# Endoribonuclease YbeY: minibinder design notes

The target is the endoribonuclease YbeY from a Gammaproteobacteria bacterium, and the binder is a 65-residue minibinder.

Target sequence: MLSDIGSFSVSLKPMTLSTTSRLRRFPIRTTTASMTPTIELDDACSDRWTPDHKFCHRIVEVACRVAGLHNDVTISLRFVDAWESLALNKRYREKSTATNVLSFPIGWPELVRDTMRSEPLGDIVICPIVVEAEAKEQMKNLEDHWSHMLVHGFYHLIGYDHITESESATMEALEVECLKKLGISNPYLIV

Starting binder sequence: MSKEEILERIETIKDIIEVQEEKYEELLKQGGDSEKYKKQVKQLERFIARHRRYLEFYEELLRLQ

Structure prediction before any mutation:
């Protein structure tokens, strides 16, 4: 497992891991106001609506700012069918179901990270079929729910988790702040 | 980074590659010449190649332990 969070969905579970130690890695580098993420988008799911690159870039760019990232980063974003989602989820969560989002951080050692111009963070894998079903079931706007999945997956890539109650509170606060800047209401209060 | 953490990342990367190679074989069996098909094949090749490079990195990191 690339991390404790690689196979987890947004389904309410506790956070892991100290988030402040992950954020500290970035402030040592230069501080520029104008950093921009690079997204390598691979849309392998053709039978559902999926957001385009511009949509995904806007969401991730806001998430980067909220997290206070100072380095340029690159992420791989892949939209997959239910079979591929299930295959990955089964290996990491021992659940024989497709899931909404999985994150696979690369997890570079700190010394290696400091030498990179654009840090490859890892992969976010989203199953549009599951996201669509969840939005309908929860009576959420589809694009708002997609935005939440992207933000959630991104914060897992940079080291946030939700295994403990403390970690959950920290990660959810970042997500809520990010979504608020995007004009999206707090998804955790609707439960 | 501990030896155990390195080993876990190696195993995860191998698992990702295996799933993606299975998808790749399935895609090649379907065949096609549409631009969408060609793009899917190329993107998956890039995905697999990227993870093989990550695997090499972590295998080297393990050797240095």
């Amino acid at each position: 497992m690339l991390s404790d969070i690689g196979s987890f969905s947004v389904s309410l579970k506790p956070m892991t891991l100290s988030t402040t130690s992950r954020l500290r890695r970035f402030p040592i580098r230069t501080t520029t106001a104008s950093m921009t993420p690079t997204i390598e988008l691979d849309d392998a799911c053709s039978d559902r609506w999926t957001p385009d690159h511009k949509f995904c870039h806007r969401i991730v760019e806001v998430a980067c700012r909220v997290a206070g990232l100072h380095n340029d980063v690159t992420i791989s974003l892949r939209f997959v069918d239910a079979w591929e989602s299930l295959a990955l989820n089964k290996r990491y969560r021992e659940k024989s179901t497709a899931t909404n989002v999985l994150s696979f951080p690369i997890g570079w050692p700190e010394l290696v990270r400091d030498t990179m111009r654009s840090e490859p963070l890892g992969d976010i894998v989203i199953c549009p079929i599951v996201v669509e079903a969840e939005a309908k079931e929860q009576m959420k706007n589809l694009e708002d729910h997609w935005s939440h999945m992207l933000v959630h997956g991104f914060y897992h890539l940079i080291g946030y988790d939700h295994i403990t109650e403390s970690e959950s509170a920290t990660m959810e606060a970042l997500e809520v702040e990010c979504l608020k800047k995007l004009g999206i209401s707090n998804p955790y209060l609707i439960v | 980074m501990s030896k155990e953490e390195i080993l876990e990342r190696i195993e995860t990367i191998k698992d990702i590659i295996e799933v993606q190679e299975e998808k790749y074989e399935e895609l090649l069996k379907q065949g096609g010449d549409s631009e969408k098909y060609k793009k899917q094949v190329k993107q998956l090749e890039r995905f697999i190649a990227r993870h093989r490079r990550y695997l090499e990195f972590y295998e080297e990191l393990l050797r240095l332990q």

Both the structures and the binding effects described here are model predictions, so experiments might show something different.

## Asp15Leu

This design replaced Asp15, on the binder's helix 1, with leucine. It outperformed the starting design in silico, by a plain margin. Asp15 had rested against the target's Arg91. Leu15 kept that contact and also reached the target's Tyr92. The likely reason is that an apolar side chain suited the neighbouring aromatic ring better than a charged one did, even though an acid might have seemed the natural partner for an arginine. Asp15Leu was carried forward into the template.

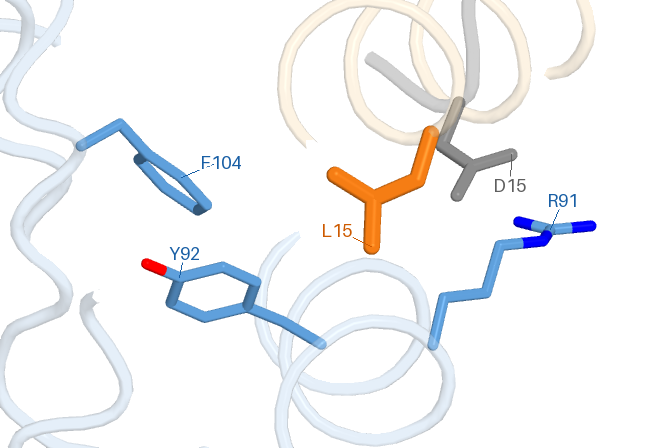
Asp15Leu in close-up, with the old side chain in gray, the new one in orange and the target's Arg91, Tyr92 and Phe104 in blue. Each close-up shows one of several predicted models, with close polar atoms joined by dashes; the text goes by what most predictions agree on, which may be fewer bonds.

## Leu15Ser and Gln40His

Two edits were made together here: Leu15 on helix 1 became serine, and Gln40 on helix 2 became histidine. The pair was predicted to weaken binding. Leu15 had packed against the target's Arg91 and Tyr92, whereas Ser15 only grazed Arg91 and lost Tyr92 altogether. At the other site, the Gln40 side chain had hydrogen-bonded to the backbone of the target's Ala44. His40 exchanged that bond for one to the target's Asp42 and lay against Ala44. The shrunken contact at position 15 may account for the drop, since serine is small and polar, but the two edits were not tested apart. Neither was kept, and Leu15 and Gln40 stayed in the template.

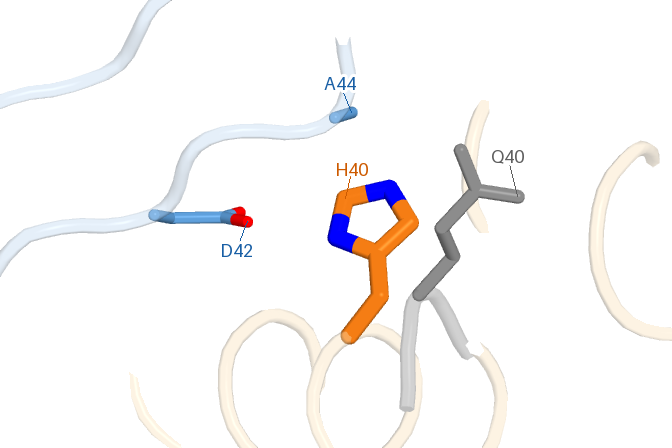
Gln40His in close-up, with the target's Asp42 and Ala44.

## Glu18Ser and Tyr54Trp

This design combined Glu18Ser on helix 1 with Tyr54Trp on helix 2. It finished level with the template in the prediction. Glu18 had formed a salt bridge with the target's Arg91, and Ser18 still managed a hydrogen bond to the same residue. Tyr54 had packed against the target's Ile106 and Trp108. Trp54 held both contacts and added Gly122. A modest loss at one site may have been offset by a modest gain at the other, or both edits may simply have been neutral; the combined result cannot say which. The template was left unchanged, with Glu18 and Tyr54.

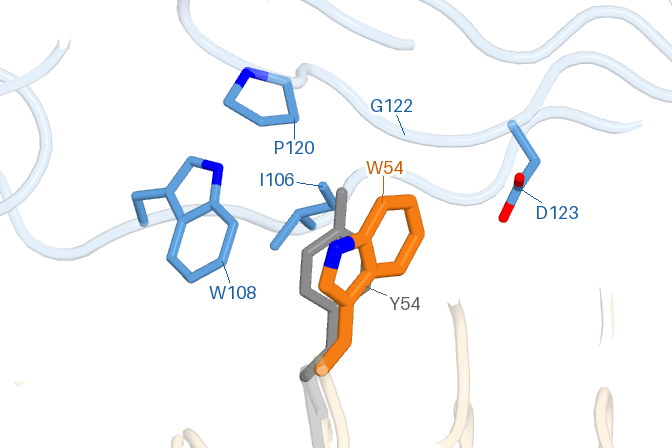
Tyr54Trp in close-up, with the target's Ile106, Trp108, Pro120, Gly122 and Asp123.

## Glu22Asp

Here Glu22, on helix 1, was shortened to aspartate. The modelled interaction got weaker. In the template, Glu22 both packed against the target's Trp83 and formed a salt bridge with its Arg91. Asp22 preserved the salt bridge but no longer touched Trp83. The charge was the same in both cases, so the shorter side chain, and the tryptophan contact lost with it, is the probable cause. Glu22 was retained.

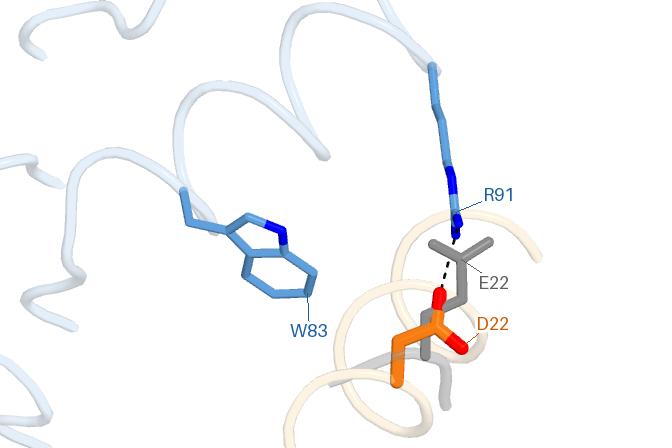
Glu22Asp in close-up, with the target's Trp83 and Arg91.

## Glu18Arg

This design reversed the charge at position 18 on helix 1, from glutamate to arginine. It underperformed the template in silico. Glu18 had been in a salt bridge with the target's Arg91, but Arg18 scarcely made contact with that residue. Two positively charged side chains would be expected to repel each other, which fits the lost contact. Serine at this position, tried earlier alongside Tyr54Trp, had kept a hydrogen bond to Arg91 and brought no net penalty. The template kept Glu18.

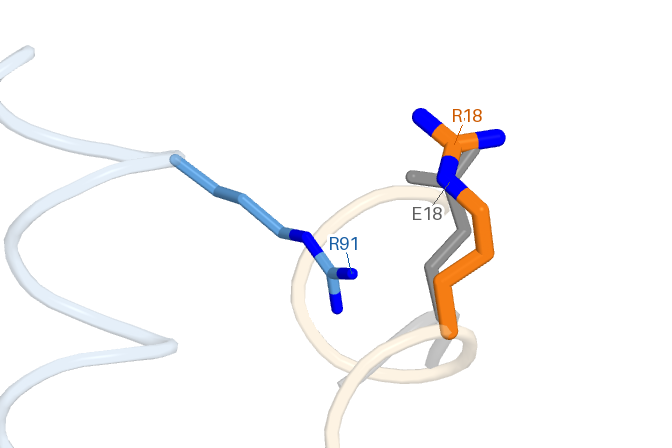
Glu18Arg in close-up, with the target's Arg91.

## Gln43Tyr

In this design Gln43, on helix 2, was exchanged for the larger, aromatic tyrosine. The edit was predicted to be damaging. That was not obvious from the local contacts, which actually grew. Gln43 had packed only against the target's Asp42, while Tyr43 packed against Asp42 and Arg78 and hydrogen-bonded to Ser76. Elsewhere, the binder's Val19 lost its contact with the target's Ala87. That small change on the other helix hardly seems enough to explain the result, so the cause remains open. The template continued with Gln43.

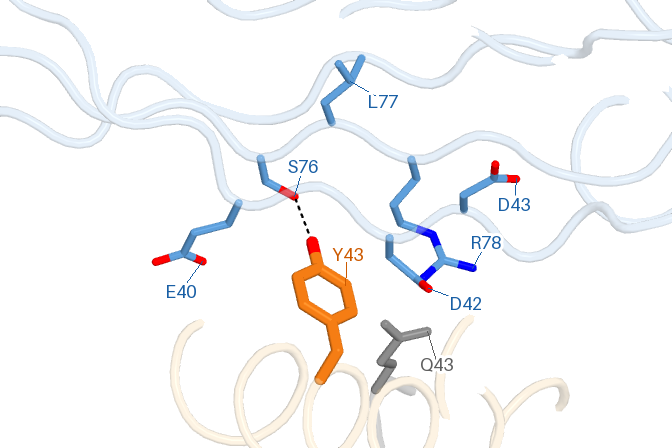
Gln43Tyr in close-up, with the target's Glu40, Asp42, Asp43, Ser76, Leu77 and Arg78.

## Phe57Tyr

This design gave Phe57, on helix 2, a hydroxyl group by turning it into tyrosine. It came out behind the template in the prediction. Phe57 had packed against three target residues, Trp108, Pro109 and Val112, and Tyr57 held on to Trp108 alone. Phenylalanine and tyrosine are close in size and both aromatic, so the added polarity in a largely apolar patch is the likeliest culprit. Phe57 remained in place.

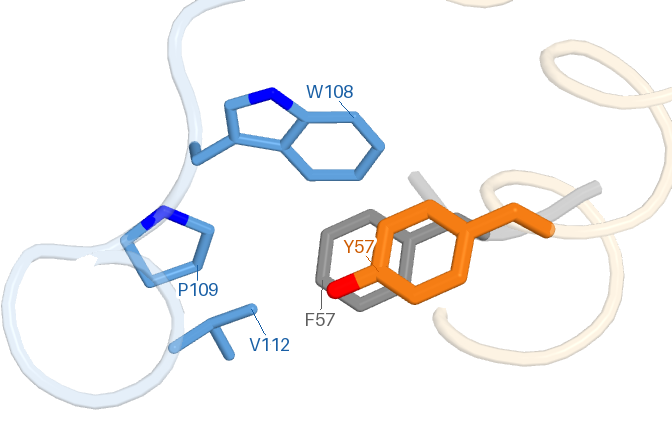
Phe57Tyr in close-up, with the target's Trp108, Pro109 and Val112.

## Arg50Leu

Here Arg50, on helix 2, was replaced by leucine, removing its positive charge. The edit was predicted to weaken binding. Arg50 had formed salt bridges with the target's Glu40 and Asp123 and a hydrogen bond to its Ser76. Leu50 was left with little more than a light touch on Ser76. Some contacts shifted around it: the binder's Arg46 picked up a salt bridge with Glu40, while its Gln20 lost a hydrogen bond to the target's Glu84. Leucine cannot pair with acidic residues, and the new bridge from Arg46 evidently did not make up the difference. Arg50 stayed in the template.

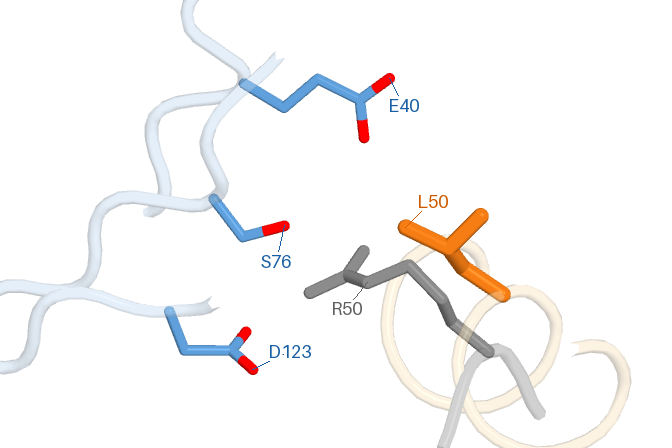
Arg50Leu in close-up, with the target's Glu40, Ser76 and Asp123.

## Tyr58Trp

This design enlarged Tyr58, on helix 2, to tryptophan. The modelled interaction got much stronger. In the template, the Tyr58 side chain had made a hydrogen bond to the backbone of the target's Gly107. Trp58 gave up that bond and instead packed against Ile106, Gly107 and Pro109. The broader aromatic surface probably suited this mostly apolar stretch of the target well enough to outweigh the missing hydrogen bond. Tyr58Trp joined Asp15Leu in the template.

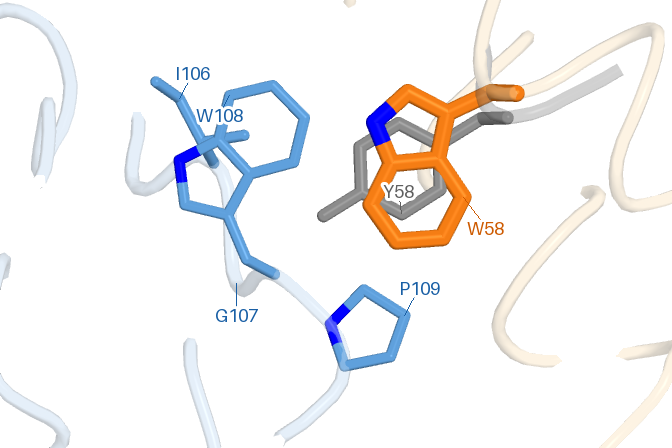
Tyr58Trp in close-up, with the target's Ile106, Gly107, Trp108 and Pro109.

## Val19Asp

Val19, on helix 1, was changed to aspartate, putting a negative charge where there had been a small apolar side chain. This was predicted to be severely damaging. Val19 had packed against the target's Ala87, Leu88 and Arg91. With Asp19, the model no longer placed the binder on the target with any confidence, so there were no new contacts to compare. A charged group beside Ala87 and Leu88 would be poorly matched, and the nearby Arg91 apparently did not compensate. The template kept Val19.

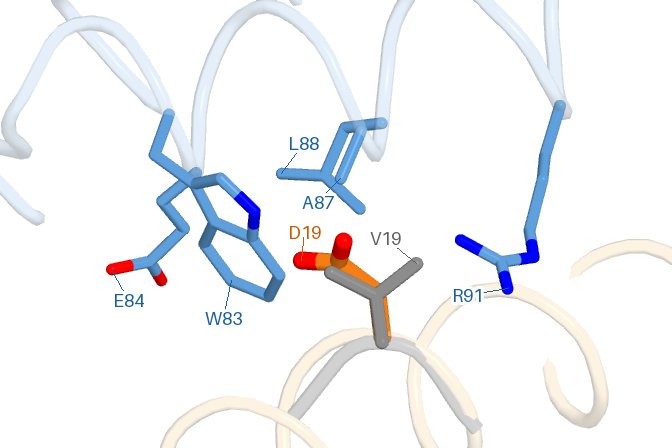
Val19Asp in close-up, laid onto the earlier design's pose, with the target's Trp83, Glu84, Ala87, Leu88 and Arg91.

## Glu5Asp and Thr12Tyr

This design carried two helix 1 edits, Glu5Asp and Thr12Tyr. It fell far behind the template in the prediction. Glu5 had made no lasting contact with the target, while Asp5 packed against the target's Met15 and Leu17. Thr12 had packed against the target's Tyr92. Tyr12 kept that contact, added the target's Leu12, and gained a hydrogen bond from its own backbone to Tyr92. Away from the edits, the binder's Glu22 lost its packing on Trp83. Most of the listed changes were gains, so they do not explain so large a drop, and the two edits cannot be separated. Glu5 and Thr12 were both retained.

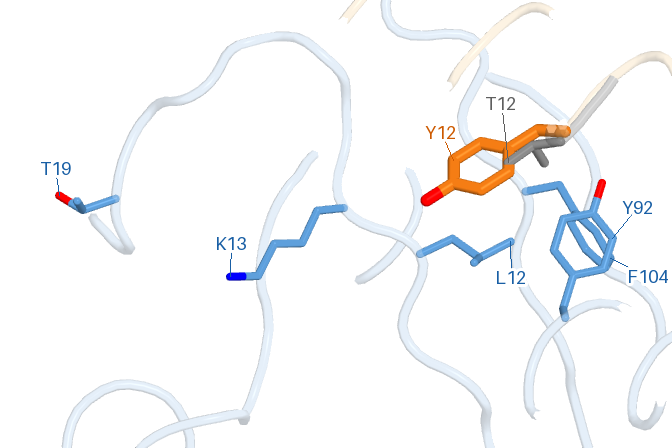
Thr12Tyr in close-up, with the target's Leu12, Lys13, Thr19, Tyr92 and Phe104.

## Phe57Ile

Position 57 on helix 2 was revisited, this time with isoleucine in place of phenylalanine. The edit was predicted to be tolerated, with binding about the same. Ile57 packed only against the target's Trp108, losing Pro109 and Val112, just as Tyr57 had. Other binder residues shifted, however: Trp58 gained contact with Trp108, Leu61 with Pro109 and Tyr54 with Pro120, while Arg50 lost its salt bridge with Asp123. Isoleucine is apolar, which may be why it fared better here than tyrosine had, although Tyr57 was tested before Trp58 was in place. With no gain to carry forward, the template kept Phe57.

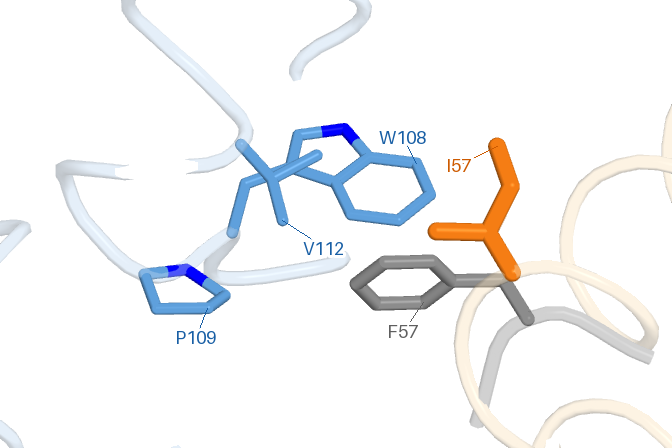
Phe57Ile in close-up, with the target's Trp108, Pro109 and Val112.

## Gln20His and Glu26Met

This design paired Gln20His with Glu26Met, both on helix 1. Together they were predicted to strengthen binding, by a plain margin. Gln20 had hydrogen-bonded to the target's Glu84; His20 kept that bond and also packed against Leu88. Glu26 had made no steady contact, whereas Met26 packed against the target's Trp83. In exchange, the binder's Glu22 lost its salt bridge with Arg91. Added contact with apolar parts of the target is a reasonable explanation, but how much each edit contributed is unknown. Both edits entered the template.

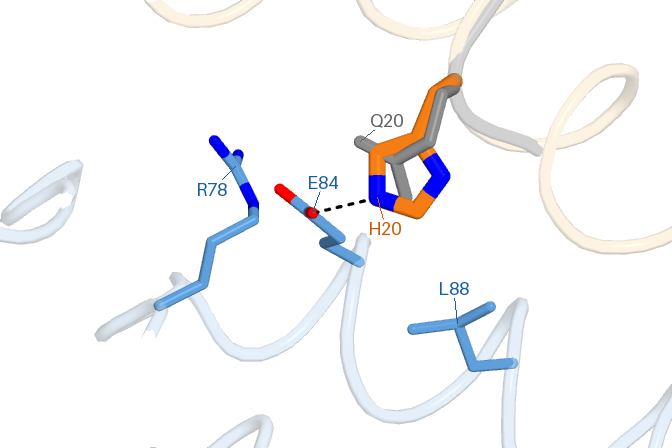
Gln20His in close-up, with the target's Arg78, Glu84 and Leu88.

## Lys23Tyr and His51Gln

Two edits on different helices were combined here, Lys23Tyr on helix 1 and His51Gln on helix 2. The modelled interaction became much weaker. Lys23 had formed a salt bridge with the target's Asp81 and packed against Trp83. Tyr23 replaced the salt bridge with a hydrogen bond, kept Trp83 and added Glu84. At position 51, glutamine preserved histidine's hydrogen bond to the target's Asp123. Losing the positive charge opposite Asp81 may have contributed, but the contacts do not account for the size of the fall, and the edits were not tested singly. Lys23 and His51 stayed.

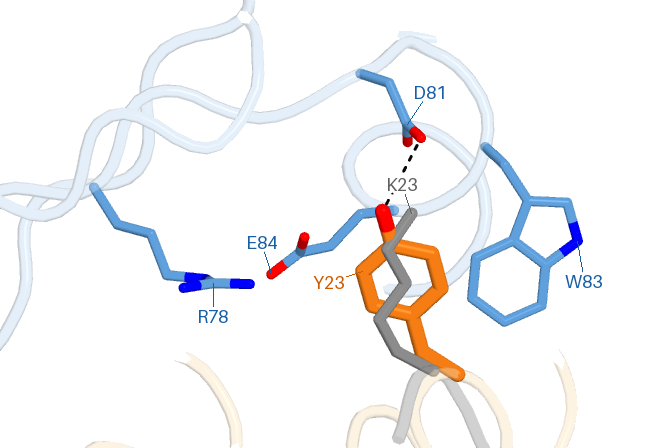
Lys23Tyr in close-up, with the target's Arg78, Asp81, Trp83 and Glu84.

## Phe47Leu

Phe47, on helix 2, was replaced by leucine. In silico, this design performed about as well as the template. Phe47 had packed against the target's Arg78 and Asp123, while Leu47 made only slight contact with Arg78. The binder's Arg50 also lost its salt bridge with Glu40, and its Val19 lost contact with Trp83. That so much contact could go without a predicted cost suggests that the phenylalanine contributed little here. Phe47 was kept in the template.

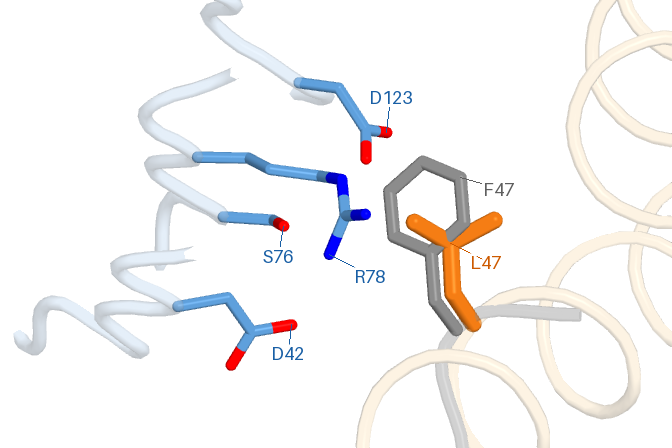
Phe47Leu in close-up, with the target's Asp42, Ser76, Arg78 and Asp123.

## Glu8Met

In this design Glu8, on helix 1, became methionine. The edit was predicted to be neutral. Glu8 had only skimmed the target's Thr19, and Met8 made no steady contact at all, though the binder's Met1 came to rest against Pro109. With so little interaction at position 8 to begin with, a small effect is what one would expect. The template was not altered.

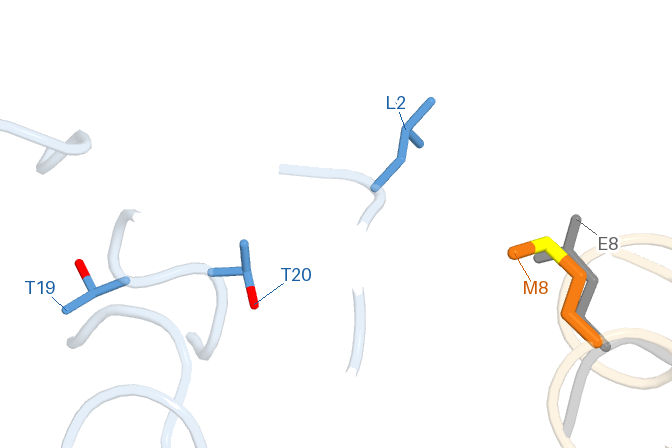
Glu8Met in close-up, with the target's Leu2, Thr19 and Thr20.

## The best design

The best design overall was the template carrying Asp15Leu, Tyr58Trp, Gln20His and Glu26Met. It was predicted to bind far better than the starting design, and its modelled interface was a confident one.

Final binder sequence: MSKEEILERIETIKLIIEVHEEKYEMLLKQGGDSEKYKKQVKQLERFIARHRRYLEFWEELLRLQ

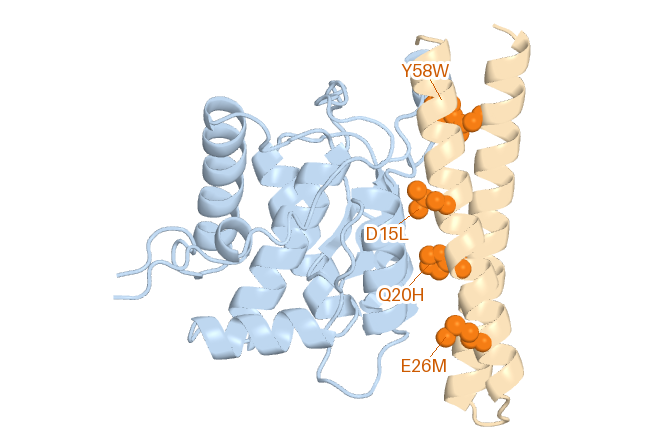
The whole final complex, with the target in pale blue, the binder in pale orange and the side chains that differ from the start as orange spheres.

## What this target wants from a binder

The predictions favored a two-helix binder that combines apolar packing with a few well-placed charges. On helix 2, the clearest preference was for a large aromatic side chain at position 58, where tryptophan against the target's Ile106, Gly107 and Pro109 did much better than tyrosine. Position 57, beside Trp108, favored an apolar side chain: phenylalanine and isoleucine were about equal, while tyrosine was worse.

On helix 1, position 19 called for a small apolar residue such as valine against Ala87 and Leu88, and aspartate there was the edit to avoid. Leucine was favored over aspartate at position 15, next to Arg91 and Tyr92. Histidine at 20 and methionine at 26 were favored as a pair, with their separate value untested.

Charge mattered where the target offered a partner. Arginine at position 50 suited Glu40 and Asp123, and leucine was a poor substitute. Near Arg91, position 18 favored glutamate over arginine, with serine acceptable in the one combination tried. Position 22 favored glutamate over the shorter aspartate. Lysine at 23, facing Asp81, looks worth keeping, though the evidence comes from a paired edit.

More contact was not always better. Tyrosine at position 43 gained contacts and still lost ground, as did the pair that put tyrosine at position 12, so the predictions favored leaving Gln43 and Thr12 alone. Positions 8 and 47 were more forgiving of the changes tried, which makes them reasonable places to vary the binder for other reasons.